The target is acyl-ACP--UDP-N-acetylglucosamine O-acyltransferase from Verrucomicrobiota, or possibly one domain of it: MADIHPTAIVSSEAKIAPDVVIGAYAIVEGSVEIGAGSRLESHSIVKEGARLGEGVTIGNFAVISGLPQDLSFDASTPTIARIGKGTTVREGVTVNRATKEGKETVVGEDCFLMAEAHVGHDCQVGSNVVIGNSSLLGGHVFVGDRTFIGGGAAVHQFCRVGEGVMFGGQSTTTMDVAPFTMFAERNALFGLNLVGLRRRGFSRDTIAMLQRCYRSVFMGTGNVRRLAEELLAGEYGEREETRRFLEFFAGGSRGFAKPGRGA

The starting binder is a nanobody (VHH) of 120 residues: DVQLVESGGGLVQPGGSLRLSCAASGFISVFYEMGWFRQAPGKEREFIGSIILLTGSAFYAVSEKGRFTISRDNSKNTLYLQMNSLRPEDTAVYYCAAYPIFSAGDDDYWGQGTLVTVSS

Predicted starting complex, target first:
Amino acid sequence: MADIHPTAIVSSEAKIAPDVVIGAYAIVEGSVEIGAGSRLESHSIVKEGARLGEGVTIGNFAVISGLPQDLSFDASTPTIARIGKGTTVREGVTVNRATKEGKETVVGEDCFLMAEAHVGHDCQVGSNVVIGNSSLLGGHVFVGDRTFIGGGAAVHQFCRVGEGVMFGGQSTTTMDVAPFTMFAERNALFGLNLVGLRRRGFSRDTIAMLQRCYRSVFMGTGNVRRLAEELLAGEYGEREETRRFLEFFAGGSRGFAKPGRGA
Amino acid sequence: DVQLVESGGGLVQPGGSLRLSCAASGFISVFYEMGWFRQAPGKEREFIGSIILLTGSAFYAVSEKGRFTISRDNSKNTLYLQMNSLRPEDTAVYYCAAYPIFSAGDDDYWGQGTLVTVSS
Repeated sequence: MADIHPTAIVSSEAKIAPDVVIGAYAIVEGSVEIGAGSRLESHSIVKEGARLGEGVTIGNFAVISGLPQDLSFDASTPTIARIGKGTTVREGVTVNRATKEGKETVVGEDCFLMAEAHVGHDCQVGSNVVIGNSSLLGGHVFVGDRTFIGGGAAVHQFCRVGEGVMFGGQSTTTMDVAPFTMFAERNALFGLNLVGLRRRGFSRDTIAMLQRCYRSVFMGTGNVRRLAEELLAGEYGEREETRRFLEFFAGGSRGFAKPGRGA
Repeated sequence: DVQLVESGGGLVQPGGSLRLSCAASGFISVFYEMGWFRQAPGKEREFIGSIILLTGSAFYAVSEKGRFTISRDNSKNTLYLQMNSLRPEDTAVYYCAAYPIFSAGDDDYWGQGTLVTVSS
């Protein structure tokens, strides 16, 4: 049975699972679904189109499923913001719903969105992602699984940040960031996230193959998409980890961050 | 100041089981992972599995899937490794570690290790 504070304003059309706790002065609009065991802290706002998984925490003053910050958006358009199971959303976080009917802004499972982070409309954020304090994802941003974005960072709209990236605090990208890399400053890679890869159980052989892929793509002569495609046709396309690294270069529209000085 | 102390190692026959413990003293940030590693004689240290303190999510090396289980219940500062179906190849010193999820390696804590010998 849900535990709803008397001062909360909850639409009768909201679908609220058992064992949900809704704090004082929280607002839950219609066309909202809240999974079992989730907790909405006092003064949180869950707007139309929100889909919260099980065990989700929505912090004080957070706004889930707010309107896209796009002047052309028709507010009557039925779009979704989805928060995956086990994700914690801290104080003042904003997650905008998607811009097109039937589309969703997605934050995956077991993520941690630190205070005042922003997830723009149509973002696709994976699972086990940490987004640091006051970090900003523009619209249509992709963030791969297990990526950590440090505080005060910014990801320009339409950029993709691959899986397993260490994205430095107060850093900015206007370009795609390859998986398994360290990113910092502005559009700069500082090698593979070696420590993270080792701690995830990647073998020494796999890491060595990834390092060769990294050097071939970024230090090679020619277009990075082309170089990655060629590597995929060979032995590196046969191993899952190097294939995931190389396949990243087949997509995106923002170009790719490249090794910085001394990388 | 954080100290990690492993215990529970010893001699076990092939096919047997052991449960290792890692007791942590001091404060460990929720932005840390705690994990188990091992190092066999003449080999490099290898990852076994870990838990992200913030989310409770557990991760395992592919080679150890299904035989080993990592847990952190019952104690806010104790990590466990349950090892089943042990083989002679599992003979190693087992280390507990705590490290930032976003680390470049600077702020890691390591235990001194506990020896596991699997011998018929």

The site on the target combines loops with a helical stretch. The loops carry the hydrophobic F112, M114, V130, F148 and M166 alongside the polar or charged D110, N128 and R146, while the helical stretch presents V195 and the basic run R198, R199 and R200. Residues are numbered sequentially along each chain, without an antibody numbering scheme. All structures and changes in binding described here are computed, not measured. The starting nanobody, which serves as the first working design, cannot be placed on the target with confidence.

## Variant 1: positions 99 and 101

Mutating Y to I at position 99 and I to L at position 101, both in CDR3, probably impairs binding, according to the prediction. The first mutation removes an aromatic ring and its hydroxyl, and the second moves a branch in an aliphatic side chain. Neither design has a reliable pose, so contacts cannot explain the result. Both mutations are dropped.

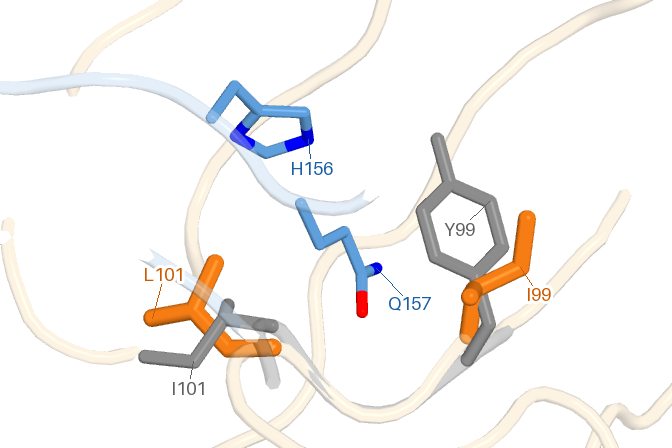
Y to I at position 99 and I to L at position 101, with the old binder laid onto the new pose, old side chains in gray, new ones in orange and target H156 and Q157 in blue. Each close-up shows one of several predicted models, with close polar atoms joined by dashes; the description keeps to bonds found in a majority of the models.

## Variant 2: position 59

Taken alone, F to R at position 59 gives a variant predicted to bind less tightly than the working design. A flexible cation replaces an aromatic ring in CDR2, but the binder's placement remains uncertain and offers no explanation. F59 stays.

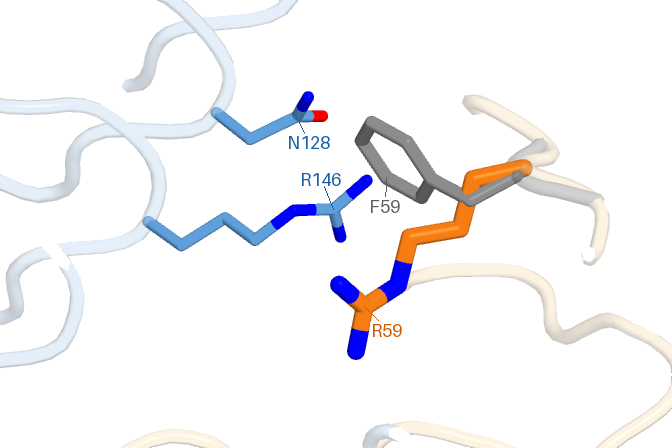
F to R at position 59, with the old binder laid onto the new pose, beside target N128 and R146.

## Variant 3: position 55

The computed outcome of T to H at position 55 is a less stable complex. This CDR2 mutation exchanges a small, branched side chain for a larger imidazole, again with no dependable pose to interpret. The working design keeps T55.

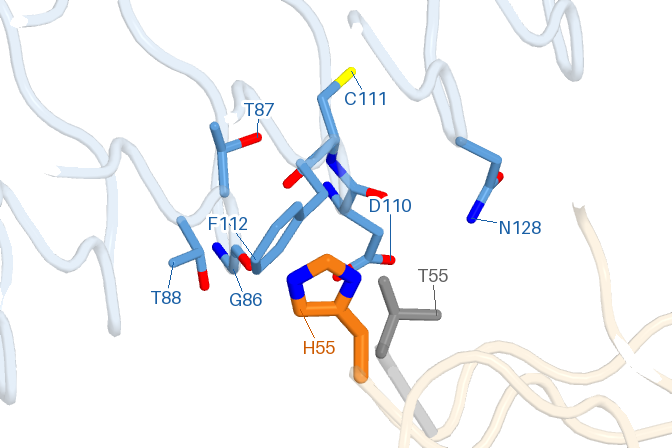
T to H at position 55, with target residues including D110, F112 and N128.

## Variant 4: position 52

Mutating I to R at position 52, in CDR2, is predicted to improve binding greatly. The nanobody now has a credible pose, in which its R52 forms a hydrogen bond to the backbone of target N128. Arginine offers reach and hydrogen-bond donors that the isoleucine side chain lacks, which plausibly lets it fasten CDR2 to this loop. The variant becomes the working design.

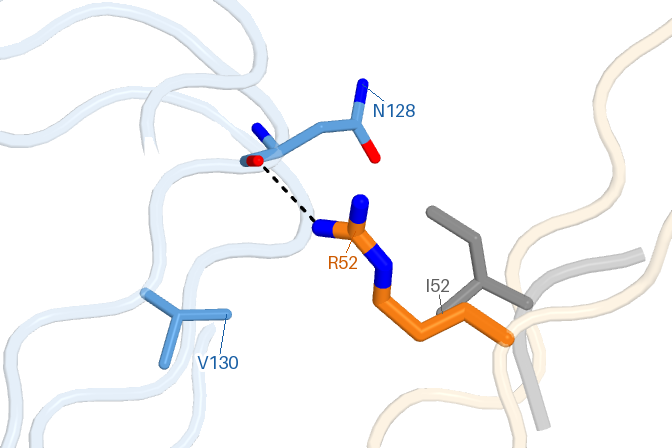
I to R at position 52, with target N128 and V130.

## Variant 5: position 102

On its own, F to L at position 102 yields a variant expected to bind far less tightly than the working design. F102, in the binder's CDR3, rests against target F148 and M166, whereas with leucine the whole pose becomes uncertain. Hydrophobic character alone therefore seems insufficient here, and the shape of the side chain may matter. The mutation is discarded.

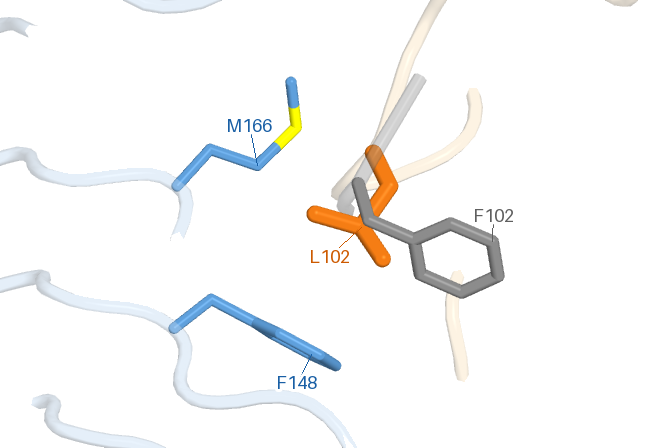
F to L at position 102, with target F148 and M166.

## Variant 6: positions 52 and 54

Together, R to N at position 52 and L to F at position 54 strongly destabilize the modelled complex. In the working design's CDR2, R52 bonds to the backbone of target N128 and L54 lies against target F112 and V130. The variant has no reliable placement. Asparagine may be too short, or phenylalanine too bulky, but the two effects cannot be separated and neither mutation is kept.

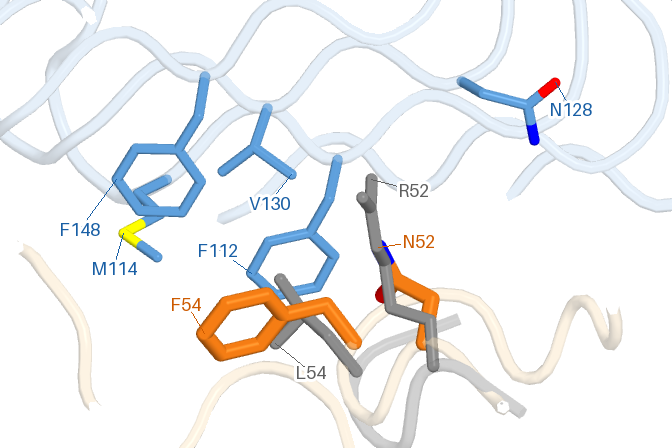
R to N at position 52 and L to F at position 54, with target F112, M114, N128, V130 and F148.

## Variant 7: positions 57 and 102

Mutating S to A at position 57 and F to D at position 102 probably improves binding, as modelled. In CDR2, the hydrogen bond from S57 to target N128 gives way to contact between A57 and target D110. In CDR3, D102 still touches target F148 but no longer reaches M166.

The interface also shifts elsewhere. Binder E33 gains a salt bridge with target R146, and target R199 trades its contact with binder F47 for packing with binder P100 and a hydrogen bond from binder Y99 to its backbone. These gains may outweigh the lost contacts, although neither mutation can be credited separately. Both enter the working design.

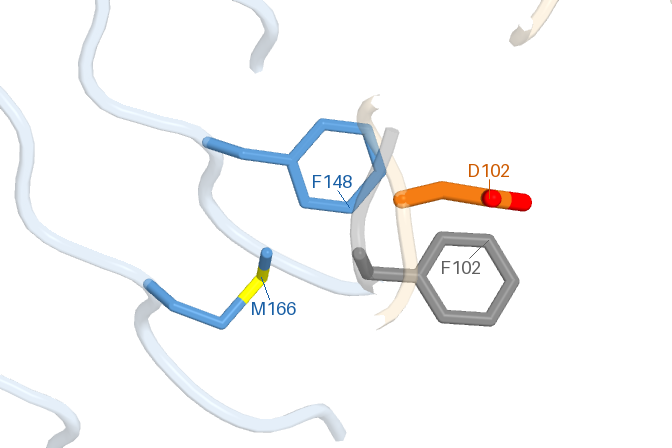
F to D at position 102, with target F148 and M166.

## Variant 8: position 102

Taken alone, D to G at position 102 is predicted to leave the nanobody bound much less tightly than the working design. Aspartate sits against target F148, while glycine only grazes target M166. The binder also loses the E33 salt bridge, the Y99 hydrogen bond and the P100 packing, and its F47 returns to target R199. This reversal suggests that D102 supports the wider arrangement, perhaps by holding CDR3 in a shape that flexible glycine does not maintain. D102 stays.

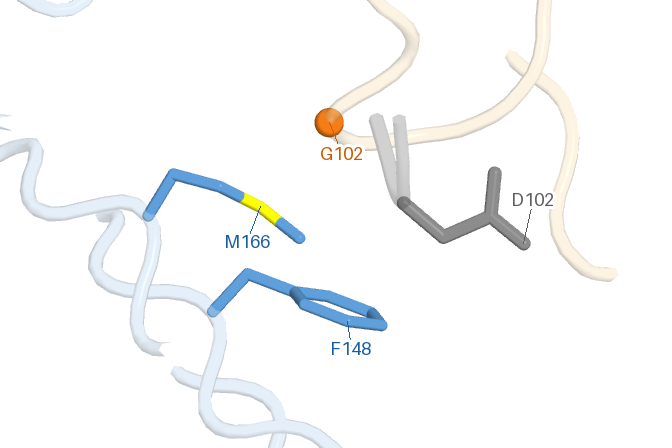
D to G at position 102, with target F148 and M166.

## Variant 9: position 33

The predicted outcome of E to A at position 33 is a greatly destabilized complex. Alanine removes the CDR1 carboxylate that pairs with target R146, and the binder can no longer be placed reliably. The salt bridge thus appears to help set its orientation, and E33 is retained.

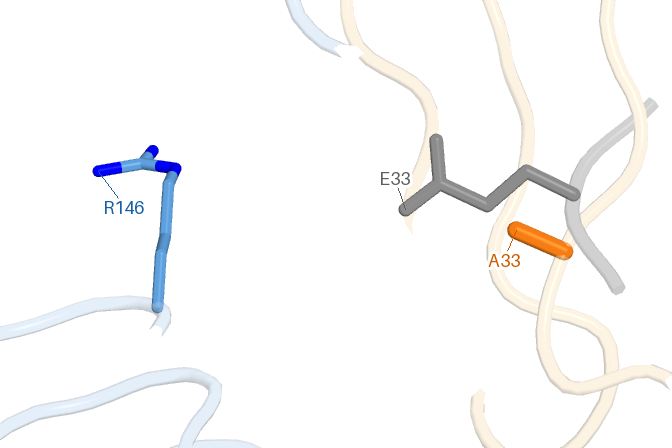
E to A at position 33, with target R146.

## Variant 10: position 55

Mutating T to V at position 55 is expected to impair binding severely. Valine keeps threonine's contact with target D110 and adds one with F112, but binder Y99 loses its hydrogen bond to the backbone of target R199. The two side chains are similar in size, so a hydroxyl may suit the neighborhood of acidic D110 better than a methyl group. Given the earlier result with histidine, small size may count as well as polarity. T55 remains.

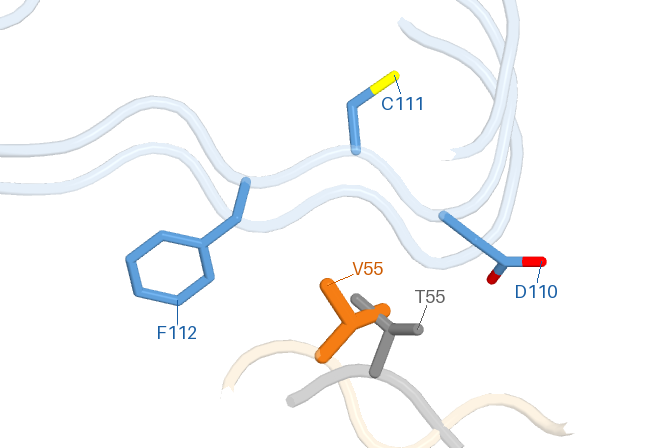
T to V at position 55, with target D110, C111 and F112.

## Variant 11: positions 106 and 108

The variant combining D to Q at position 106 with D to W at position 108 is predicted to bind far less tightly than the working design. Beforehand, these CDR3 residues both meet target R199, D106 only lightly and D108 through a salt bridge. Afterwards the pose is uncertain. Removing two negative charges beside an arginine-rich helix is a likely cause, though tryptophan's bulk may contribute and the individual effects are unknown. Both aspartates stay.

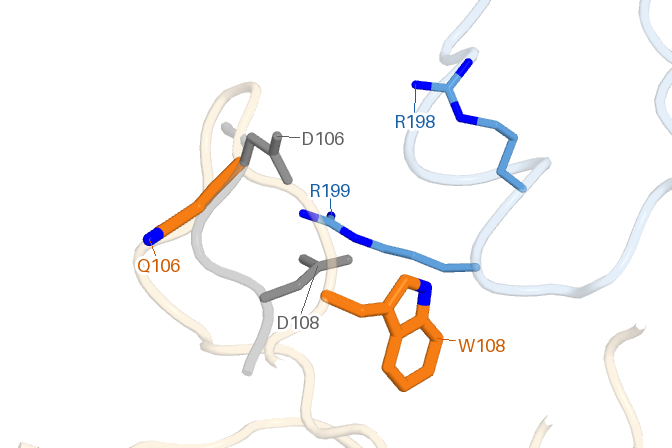
D to Q at position 106 and D to W at position 108, with the variant laid onto the earlier design's pose, beside target R198 and R199.

## Variant 12: position 102

Mutation of D to E at position 102 destabilizes the computed complex. Glutamate preserves the charge and, being one methylene longer, reaches target M166 as well as F148. However, binder Y99 and G105 both lose their hydrogen bonds to target R199. Fit with the rest of CDR3 seems to matter more at this position than charge or added local packing, and aspartate is kept.

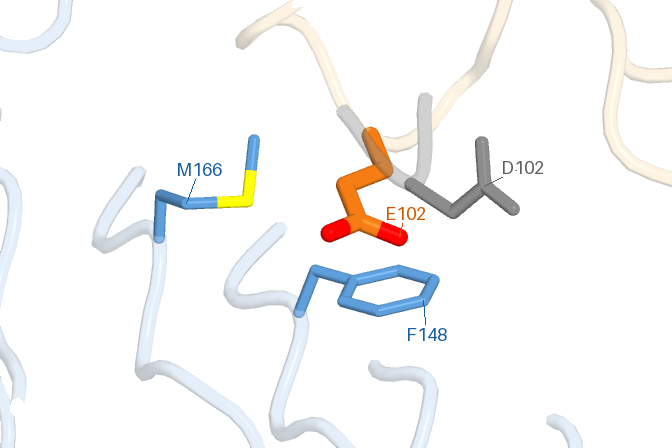
D to E at position 102, with target F148 and M166.

## Variant 13: position 52

Mutating R to W at position 52 probably impairs binding, and the predicted loss is large. Tryptophan lies against target N128 without making arginine's hydrogen bond to its backbone, and binder P100 loses its packing with target R199. The mutation does remove a positive charge close to target R146, but the hydrogen bond is apparently worth more than any relief from repulsion. R52 stays.

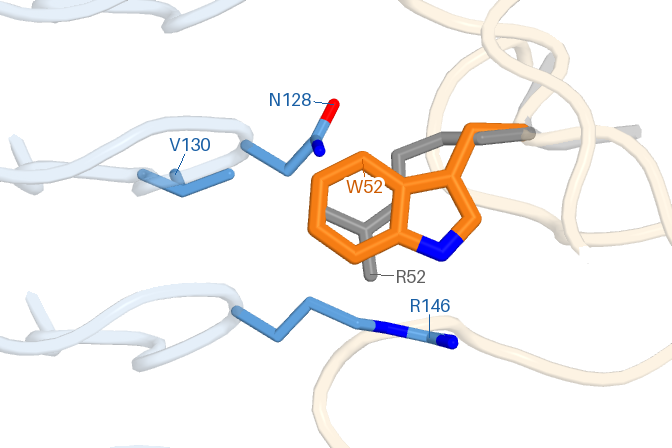
R to W at position 52, with target N128, V130 and R146.

## Variant 14: positions 52 and 107

With R to W at position 52 and D to N at position 107, the variant is expected to bind much less tightly than the working design. It gives up the arginine that bonds to target N128 and neutralizes a CDR3 aspartate that just brushes target R199, and no trustworthy pose remains. Tryptophan is already costly alone, so the result says little about N107. Neither mutation is carried forward.

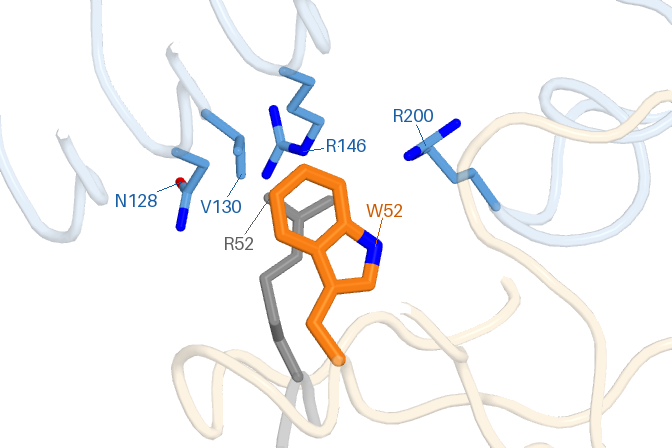
R to W at position 52, with target N128, V130, R146 and R200.

## Variant 15: position 100

The modelled outcome of P to Y at position 100 is a less stable complex. This CDR3 residue keeps its backbone hydrogen bond to target R199 but stops packing against it. Binder F47 and V62 gain contacts with target R199 and F202, respectively, and binder R52 is no longer close to target R146. Against this, the binder loses the E33 salt bridge and the Y99 hydrogen bond. Proline's rigid ring may favor the arrangement that allows both, and P100 is retained.

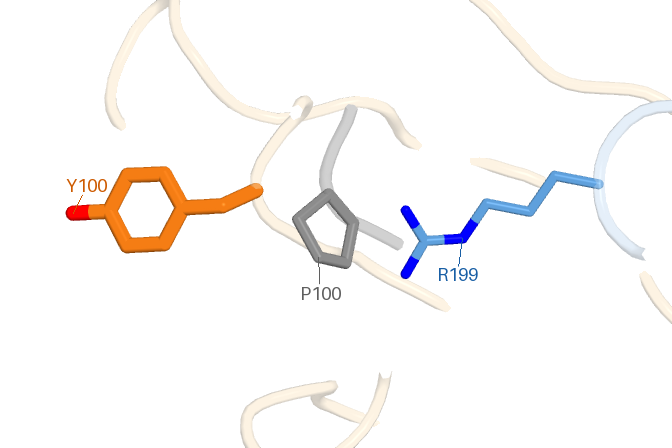
P to Y at position 100, with target R199.

## Variant 16: position 105

Mutating G to E at position 105, in CDR3, is predicted to improve binding. The binder's backbone at this position bonds to target R199 both before and after, while its neighbor D106 gains contact with target V195. Glutamate forms no salt bridge of its own, so the benefit may come from a less flexible loop or from added negative charge near the basic helix. The mutation joins the working design.

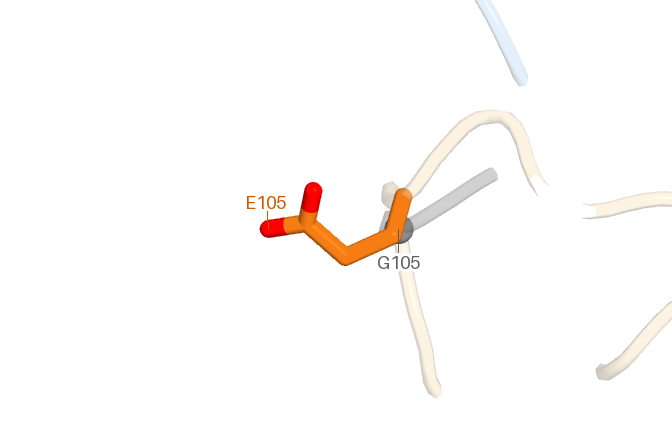
G to E at position 105, with no target residue close enough to be drawn.

## The resulting design and its interface

Variant 16 is the best design overall, with far better predicted binding than the starting nanobody and a confidently modelled interface. It carries I to R at position 52, S to A at position 57, F to D at position 102 and G to E at position 105.

Its sequence is: DVQLVESGGGLVQPGGSLRLSCAASGFISVFYEMGWFRQAPGKEREFIGSIRLLTGAAFYAVSEKGRFTISRDNSKNTLYLQMNSLRPEDTAVYYCAAYPIDSAEDDDYWGQGTLVTVSS

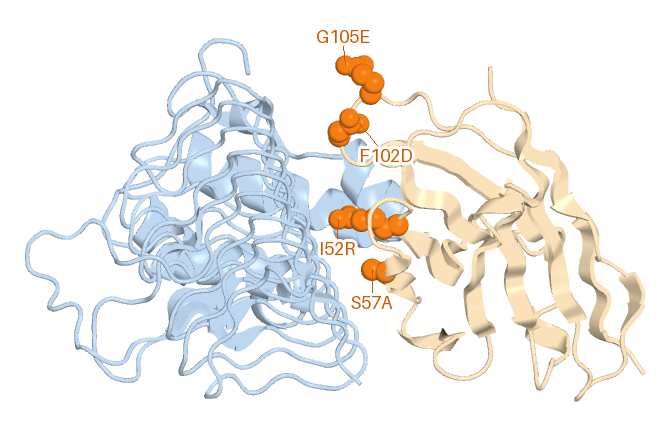
The whole final complex, with the target in pale blue, the binder in pale orange and the side chains that differ from the start as orange spheres.

Against the target's loops, the predictions favor two polar anchors on the binder: an arginine at position 52 that reaches the backbone of N128, and an acid at position 33 that pairs with R146. Around them, binder F31 rests on target M114, L54 on target F112, and F59 on target N128 and R146. The binder's small T55 and A57 lie against target D110, with threonine preferred to histidine or valine at position 55.

Against the basic helix, the predictions favor an acidic CDR3 that gathers around target R199. Binder D107 and D108 form salt bridges with this arginine, Y99 and P100 pack against it, and the backbone at positions 100, 103 and 105 forms hydrogen bonds to it. Binder D106 pairs with target R198, while binder I101 and D102 meet target F148. Aspartate is preferred to glutamate or glycine at position 102, and glutamate to glycine at position 105. The predictions disfavor removing either polar anchor, stripping acidic residues from CDR3, placing leucine at position 102, and gaining hydrophobic contact at the expense of the hydrogen bonds around target R199.